Side-chain swaps in a minibinder against dihydrolipoamide acyltransferase

The starting design is a 72-residue minibinder that lays its first strand alongside a strand of the target, a dihydrolipoamide acyltransferase from Selenomonadaceae, and rests a helix against the adjoining sheet. All structures and binding outcomes described here are computed, and none has been measured in an experiment.

Target sequence, possibly a single domain of the protein: MDFQEIKVGMKAVASETVTEANTAVTMGSGSLPVYATPAMICLMEKAAAGLLEPLLPDGWTTVGIAMDVQHKAPSPEGAAVRAEAEVTAVEGRKVTFSVRAWDACGEIGCGRHERFAVREDSFMEKASSRH

Starting binder sequence: GNKEREFIFVYSDEGELLYRLEIDDKGPRLIRIPPEKRKLTEKDLEIIRASTEHLGVSFEEVVEEIEKANSQ

Predicted starting complex, target first:
């Protein structure tokens, strides 16, 4: 199946603020009140998933299947952060992204993300039937 | 062409998706707004400005589009 509206080079940016809620200490991923690595990863995934959502046929969505990133710099509570997802390959139902993130001081993370296009109803049925 | 379609997603302090904008050669278009009208805060403006500067698009046009939706 080809998704004709998804093109290499398309990008989206998602943005948020570092708050008490998305720090490592609060999310349980570390002991310091800095922007959590899983929060940065989540923001990267939001950018990628959000980019694809309007480009898919009705009844279709994507699910994340791989995330490989480095968190290179800390951001304190109050910092504005943003993540970019850029489509680097489209291979049938698989879409590959370059993902990067920044705060006011510069790049704080980068990596690669993969998403797979699925039919919503059949995917949920498969997920439910495993349990 | 289609490779120039770009998107901005802005999240609140509570993690709620506030605004989704699509950017193309005709400018920004608001795709989604919150169910309840919301006044832009200084934090909202800071993250919107960072996103618009990142993509090289007009901060003022994006803010105007959001404020127009909030006035309806």
């Amino acid at each position: 199946m080809d998704f004709q509206e998804i093109k290499v080079g398309m990008k989206a940016v998602a943005s948020e603020t570092v708050t008490e809620a998305n720090t490592a200490v609060t999310m349980g991923s570390g002991s310091l009140p800095v922007y959590a690595t899983p929060a940065m990863i989540c923001l990267m995934e939001k950018a990628a998933a959000g980019l694809l959502e309007p480009l898919l046929p009705d009844g279709w969505t994507t699910v994340g299947i791989a995330m490989d990133v480095q968190h290179k710099a800390p951001s304190p509570e109050g910092a504005a952060v943003r993540a970019e997802a850029e489509v680097t390959a489209v291979e049938g139902r698989k879409v590959t992204f370059s993902v990067r993130a920044w705060d006011a001081c510069g790049e704080i993370g980068c990596g690669r993300h993969e998403r797979f296009a699925v039919r919503e109803d059949s995917f949920m049925e498969k997920a439910s039937s495993r349990h | 062409g289609n490779k120039e379609r770009e998107f901005i997603f802005v999240y609140s302090d509570e993690g709620e998706l506030l605004y989704r904008l699509e950017i193309d050669d005709k400018g920004p278009r608001l795709i989604r707004i919150p169910p309840e009208k919301r006044k832009l805060t200084e934090k909202d403006l800071e993250i919107i400005r960072a996103s618009t500067e990142h993509l090289g698009v007009s901060f003022e046009e994006v803010v105007e589009e959001i404020e127009k939706a909030n006035s309806q």

Binder Phe7, Phe9 and Tyr11 form backbone hydrogen bonds along target Lys11, Val13 and Ser15, while their rings reach a helical stretch of the target from Leu43 to Pro54. On the binder's helix, Ile47 lies against target Ser15, Glu16 and Ala80, Ser51 hydrogen-bonds to target Ser15, and His54 hydrogen-bonds to target Arg82 and Glu84. Binder Arg5 adds a salt bridge to target Glu5. Each step is made on, and compared with, the best design so far, called the template.

In step 1 the binder is changed by H54E, and predicted binding is impaired. Besides its hydrogen bonds, binder His54 leans on target Val13, Arg82 and Trp102. The glutamate variant has no reliable placement on the target. Loss of the ring and a new negative charge near target Glu84 are plausible causes.

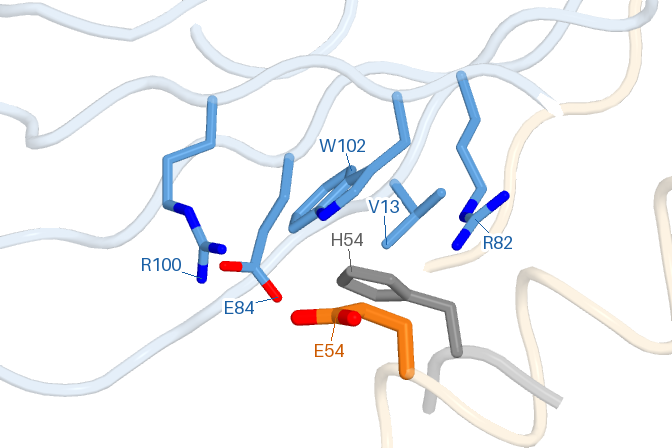
H54E beside target Val13, Arg82, Glu84 and Trp102, with the old side chain in gray, the new one in orange and target residues in blue. Dashes in these pictures mark polar contacts in a single prediction; the text follows the consensus of the predictions, so the two can differ.

Step 2 looks at F9Y+Y11F+I47W+H54D, and the predicted call is greatly reduced binding. The swaps alter the binder's pairing strand and helix together, and no dependable complex emerges. Aspartate at binder position 54 may share the drawbacks of glutamate, and tryptophan may crowd target Ala80, but their effects cannot be separated.

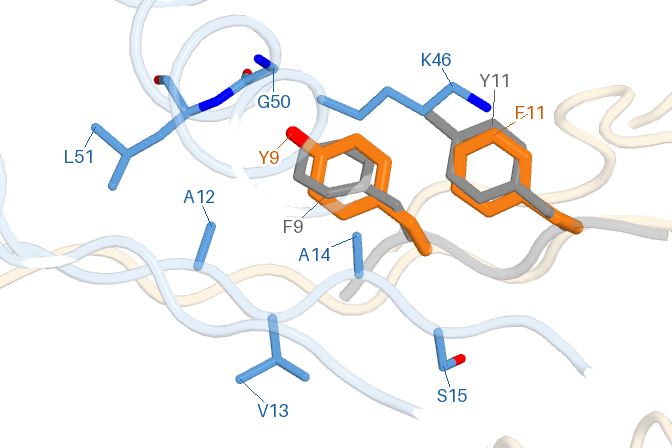
F9Y+Y11F laid onto the template's pose, near target Ala12, Ala14, Lys46 and Gly50.

The predicted consequence of E6W+F7M+D13S+L55F, step 3, is weakened binding. In the template, binder Phe7 covers target Ala12, Leu51 and Pro54, and binder Leu55 meets target Lys11 and Val13. Binder Glu6 only grazes target Lys11, and binder Asp13 touches target Thr19. The variant's position is uncertain, so disturbed nonpolar packing is only a possible explanation.

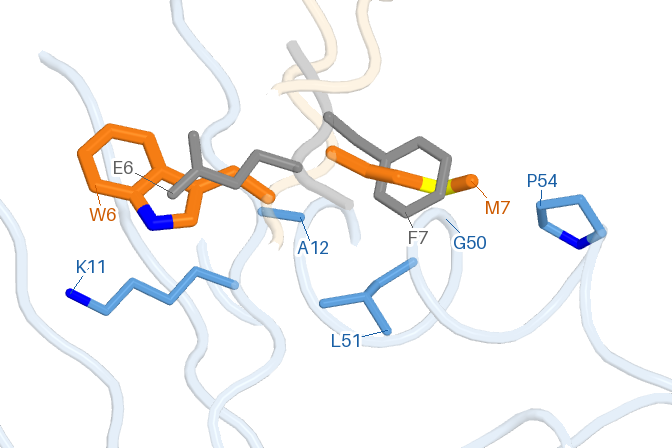
F7M+E6W with target Lys11, Ala12, Leu51 and Pro54.

Modeling of step 4 suggests that, upon I47L, the binder gains a great deal of affinity. The leucine sits on the binder's helix against target Ser15, Glu16 and Ala80, just as isoleucine does, so its partners do not explain the gain. Leucine branches farther from the backbone, which may suit both the helix and this surface while keeping the contact nonpolar. This variant becomes the template.

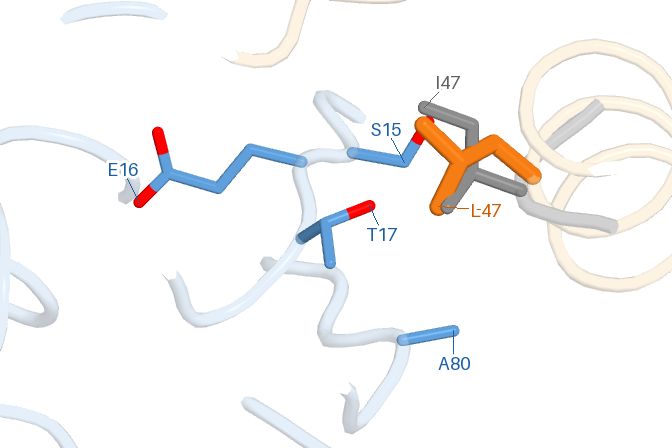
I47L with target Ser15, Glu16, Thr17 and Ala80.

For step 5, I8H+K43E+H54E, the takeaway is that predicted binding deteriorates sharply. Binder Ile8 only brushes target Val13 in the template, and binder Lys43 rests on target Thr17. No trustworthy arrangement is found after the swaps. H54E is unfavorable alone and probably contributes, though the other two may add to the loss.

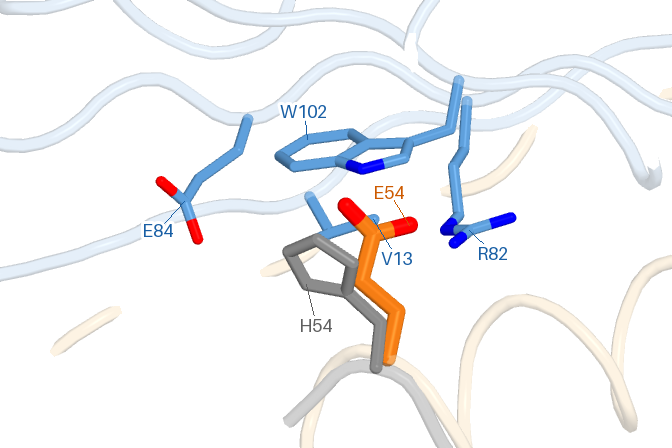
H54E laid onto the template's pose, near target Val13, Arg82, Glu84 and Trp102.

Step 6 changes the binder by E6Q+F7L+F9L+Y11R, and a large impairment of modeled binding follows. Binder Leu7 and Leu9 keep their backbone hydrogen bonds but cover less than the phenylalanines: the first loses target Pro54, the second target Ala12 and Gly50. Binder Arg11 gives up the tyrosine's backbone bond to target Ser15 and its contact with target Leu43, and brings a positive charge close to target Lys46. Binder position 6 stays marginal. Thinner packing and charge repulsion may both contribute.

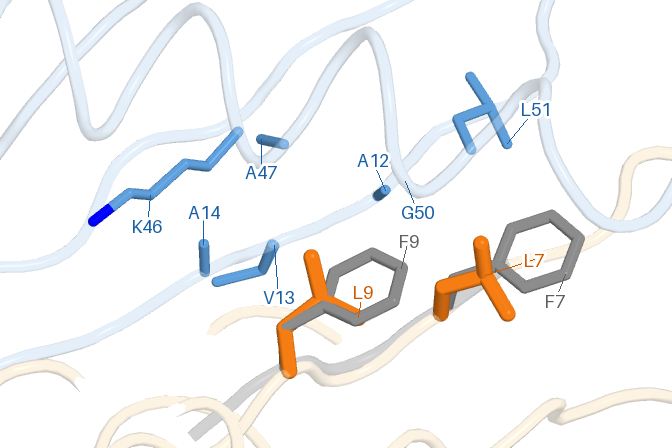
F9L+F7L with target Ala12, Ala14, Gly50 and Leu51.

Step 7 examines E4R+E6G+S51M+H54E, which is predicted to reduce binding severely. The swaps remove binder Glu4 from beside target Lys7, Gly9 and Met10, along with the helix side chains that hydrogen-bond to target Ser15, Arg82 and Glu84. Glycine may also loosen the binder's strand. The complex is too uncertain to show what the new residues do.

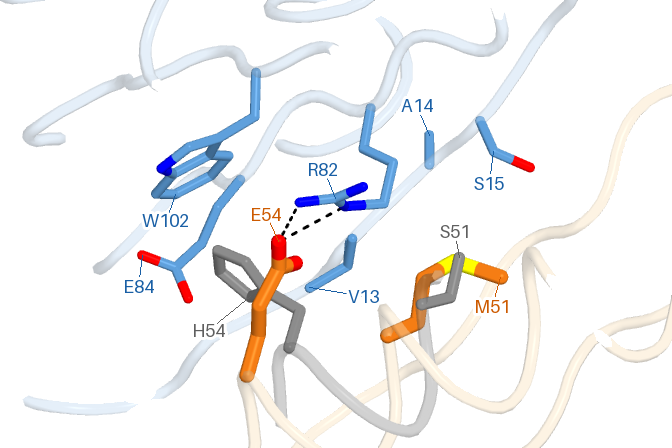
H54E+S51M with target Val13, Ser15, Arg82, Glu84 and Trp102.

In step 8, the computed consequence of E4R+E6L+L47K is much weaker binding. Binder Lys47 still meets target Ser15 and Glu16 but no longer reaches Ala80. Binder Arg4 finds no lasting partner, while binder Leu6 settles against target Lys11. Some contacts form elsewhere, but binder Arg5 loses its salt bridge and binder Ser51 its hydrogen bond. A charge in place of the nonpolar Leu47 is one plausible cause.

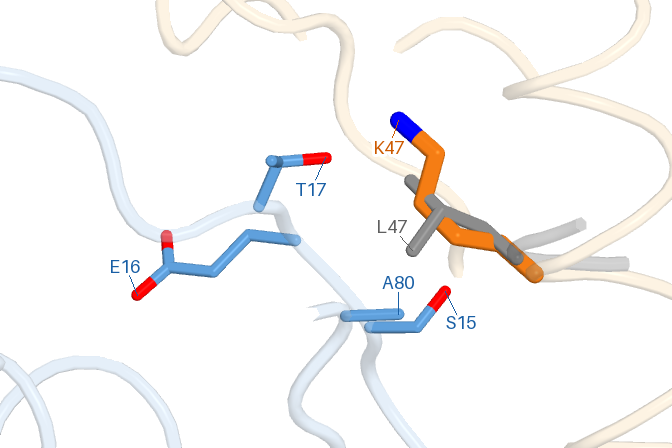
L47K with target Ser15, Glu16, Thr17 and Ala80.

Upon E4W+I8M+F9M+H54M in step 9, modeling suggests that the binder loses affinity. Binder Met54 lies among the same target residues as histidine but lacks its hydrogen bonds to target Arg82 and Glu84. Binder Met9 keeps the strand pairing and trades target Ala12 for Ala47, while binder Trp4 and Met8 have little or no contact. Filling the space at position 54 may not be enough, although that swap is not isolated here.

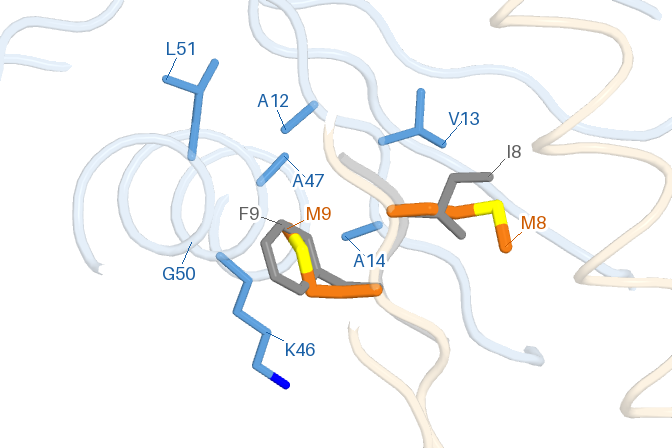
F9M+I8M with target Ala12, Val13, Ala14, Ala47 and Gly50.

The result for step 10, F9V+D13L+K43A+L55I, is that predicted binding deteriorates greatly. The short binder Val9 retains target Gly50 but loses Ala12 and Ala14, and neither it nor binder Tyr11 keeps a backbone bond to target Ser15. Binder Ala43 lets go of target Thr17, binder Leu13 scarcely reaches target Thr19, and binder Ile55 stays on target Val13. The pattern suggests that one end of the paired strands comes loose.

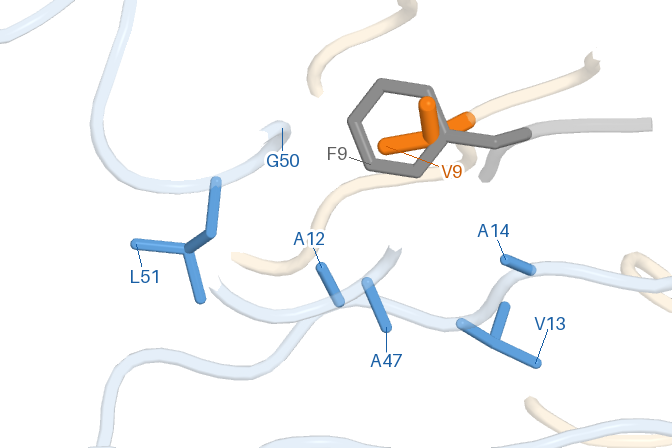
F9V with target Ala12, Ala14, Ala47 and Gly50.

In step 11 the binder is changed by S51M alone, and predicted binding is strongly impaired. The serine's hydrogen bond to target Ser15 gives way to methionine packing across target Val13, Ala14 and Ser15. Binder Phe9 and Tyr11 both lose their backbone bonds to target Ser15, and the tyrosine leaves target Leu43 and meets Ala14. In this template, the longer side chain seems to disturb strand pairing more than its packing repays.

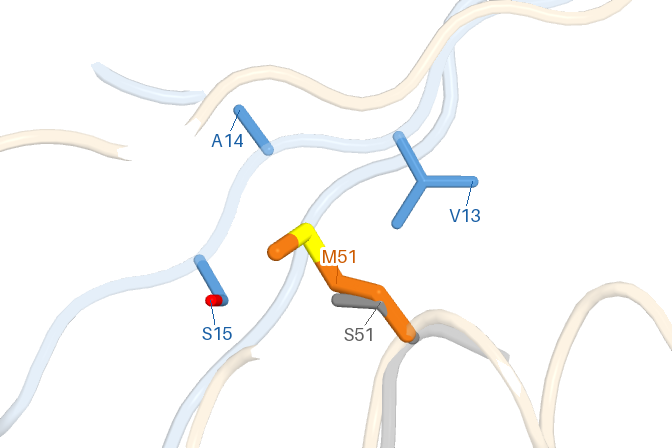
S51M with target Val13, Ala14 and Ser15.

Step 12 looks at L47K by itself, and the predicted call is reduced binding. The lysine leaves target Ser15, Glu16 and Ala80 for Thr17, and the binder shifts on the target. Binder Phe7 loses its backbone bond to target Lys11 and its contact with target Leu51, while binder Glu4 approaches the like-charged target Glu84. A nonpolar residue at position 47 therefore appears to help hold the binder in register.

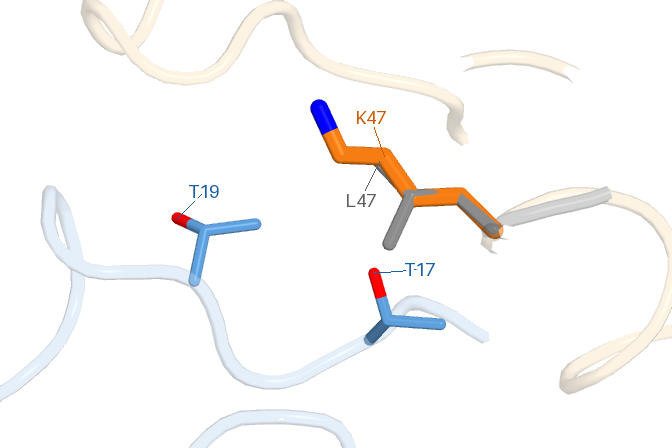
L47K near target Thr17 and Thr19, with the old binder laid onto the new pose.

The expected consequence of Y11L+G15Y+S51Q, step 13, is greatly weakened binding. The swaps take the binder's tyrosine ring away from target Leu43 and Lys46, put bulk at a loop glycine that skims target Lys46, and replace the serine bonded to target Ser15. The variant cannot be placed with confidence, so no single cause can be assigned.

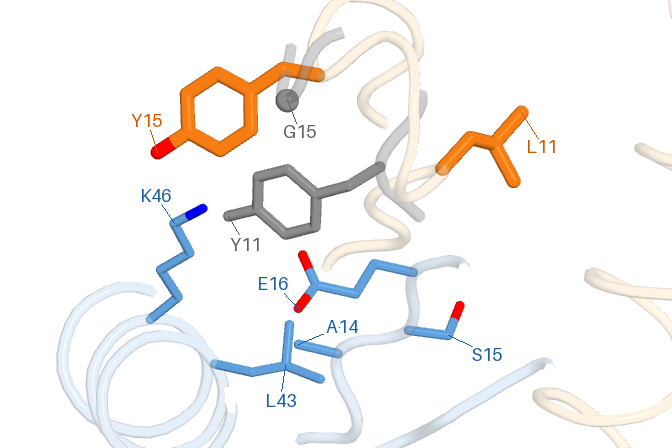
Y11L+G15Y laid onto the template's pose, near target Ala14, Ser15, Leu43 and Lys46.

Modeling of step 14 suggests that, upon Y11Q, the binder loses much of its affinity. Binder Gln11 hydrogen-bonds to target Lys46, but the contact with target Leu43 and the backbone bond to target Ser15 disappear. Binder Arg20 also parts from target Pro54. The new polar bond is apparently a poor exchange for the lost packing and pairing.

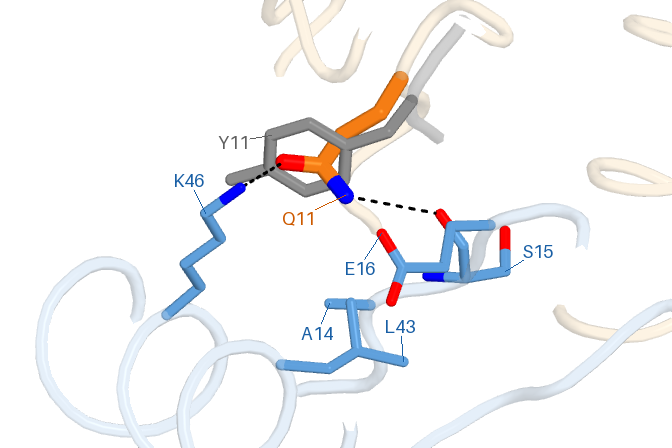
Y11Q with target Ser15, Leu43 and Lys46.

For step 15, E4K, the takeaway is that predicted binding holds about steady. Binder Glu4 lies along target Lys7, Gly9 and Met10, whereas the lysine makes no persistent contact. This loop contact seems to contribute little, which hints that the losses in steps 7 to 9 arise mainly at other positions. The template is unchanged.

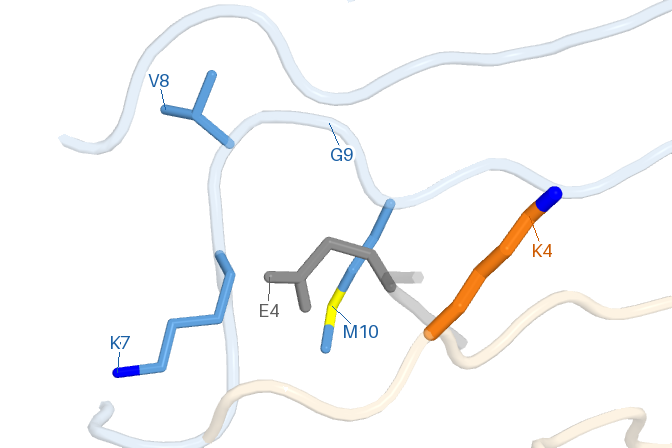
E4K with target Lys7, Gly9 and Met10.

Step 16 changes the binder by F9L+L21F+P28V+S51M, and predicted binding is enhanced. Binder Leu9 touches target Ala12, Ala47 and Gly50, giving up Ala14, and binder Met51 spreads over target Val13, Ala14 and Ser15. As in step 11, the backbone bonds to target Ser15 are lost. Here, however, binder Arg5 gains a backbone bond to target Lys11, and binder Tyr11 hydrogen-bonds to the backbone of target Lys46.

Because S51M alone is strongly unfavorable, its companions must change the balance. The smaller residue at position 9 may help the binder accommodate methionine. Binder Phe21 and Val28, on the second and third strands, have no stable contact with the target but could adjust the binder's own fold. All four swaps enter the template.

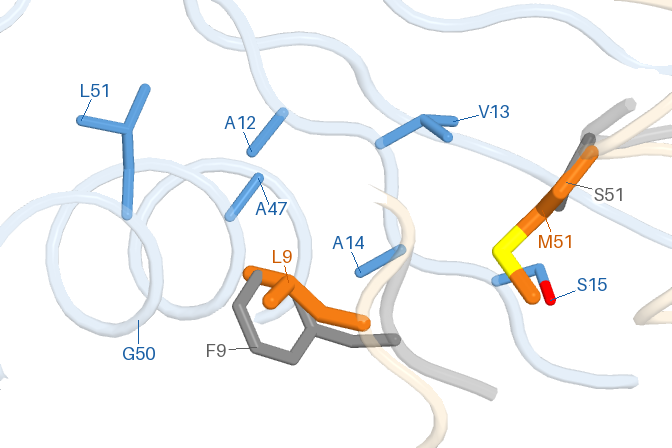
F9L+S51M with target Ala12, Val13, Ala14, Ser15, Ala47 and Gly50.

Step 17 examines E6L+I8Y+L9V, and the prediction is sharply reduced binding. All three swaps fall on the binder's pairing strand, where Glu6 touches target Lys11, Ile8 touches target Val13, and Leu9 reaches the target helix. No reliable bound structure results. Valine at position 9 also accompanies the large loss in step 10 and may be too short, but neither step tests it alone.

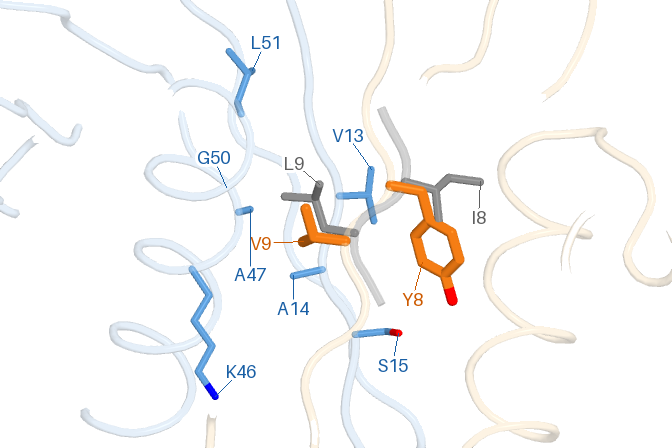
L9V+I8Y with target Val13, Ala14, Ala47 and Gly50.

In step 18, the predicted consequence of N2K+Y11L+L45K is strengthened binding. Binder Leu11 stays on target Ala14 but drops the tyrosine's contacts with target Lys46, and binder Arg5 loses its backbone bond to target Lys11. Binder positions 2 and 45 have no lasting target partner before or after, so the contacts do not explain the gain. Effects on the binder's fold or overall charge are possible. Y11L is also part of the loss in step 13, on another template and with other partners. All three swaps are carried forward.

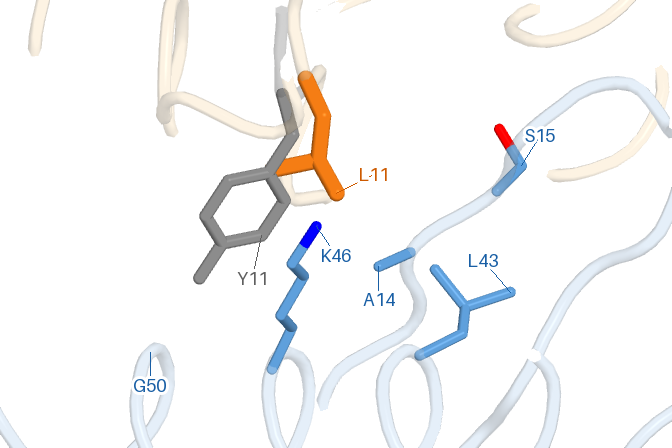
Y11L with target Ala14, Leu43 and Lys46.

Upon E6D+F7L+K43A in step 19, modeling suggests a large loss of affinity. Binder Leu7 preserves the backbone bonds to target Lys11 and Val13 but no longer reaches target Leu51. Binder Arg20 loses its hydrogen bond to the backbone of that leucine and gains a salt bridge with target Glu53. Binder Ala43 falls short of target Thr17, while binder Asp6 stays on target Lys11. Shortening positions 7 and 43 is the likely cost, in unknown proportions, and the template stands.

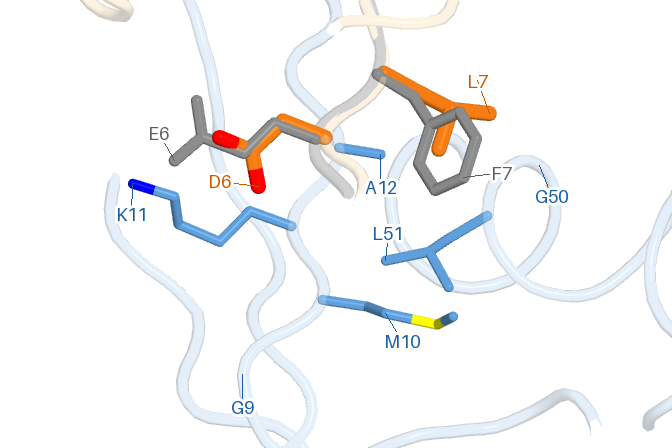
F7L+E6D with target Lys11, Ala12, Gly50 and Leu51.

The best design overall is the template from step 18, which differs from the start by N2K+F9L+Y11L+L21F+P28V+L45K+I47L+S51M. It is predicted to bind far better than the starting design, and its interface is modeled with confidence.

Final binder sequence: GKKEREFILVLSDEGELLYRFEIDDKGVRLIRIPPEKRKLTEKDKELIRAMTEHLGVSFEEVVEEIEKANSQ

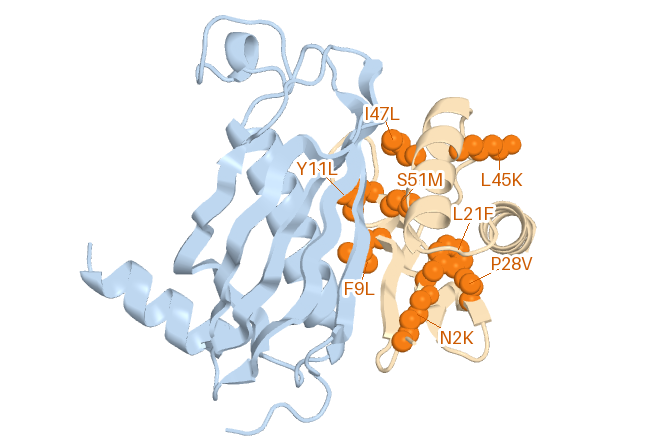
The whole final complex, with the target in pale blue, the binder in pale orange and side chains that differ from the start as orange spheres.

The predictions favor a binder strand that pairs with target Lys11 and Val13 and presents mostly nonpolar side chains at positions 7, 9 and 11. Phenylalanine at binder position 7 spans target Ala12 and Leu51, and every combination that replaces it fares worse. Position 9 suits a side chain that reaches from target Ala12 to Gly50, either phenylalanine or, alongside the other swaps of step 16, leucine. Position 11 accepts tyrosine or, in the final setting, leucine, whereas glutamine is strongly disfavored. Valine at 9 and arginine at 11 appear only in losing combinations.

On the binder's helix, the clearest predicted preference is leucine at position 47, against target Ser15, Glu16 and Ala80, where lysine is best avoided. Position 54 favors histidine, which both hydrogen-bonds to target Arg82 and Glu84 and rests on target Trp102, over an acidic residue. Binder Lys43 on target Thr17 is worth retaining, though it is only ever changed in combination. Position 51 depends on its surroundings: serine bonded to target Ser15 is favored in the earlier template, and methionine across target Val13 to Ser15 only together with the swaps at binder positions 9, 21 and 28.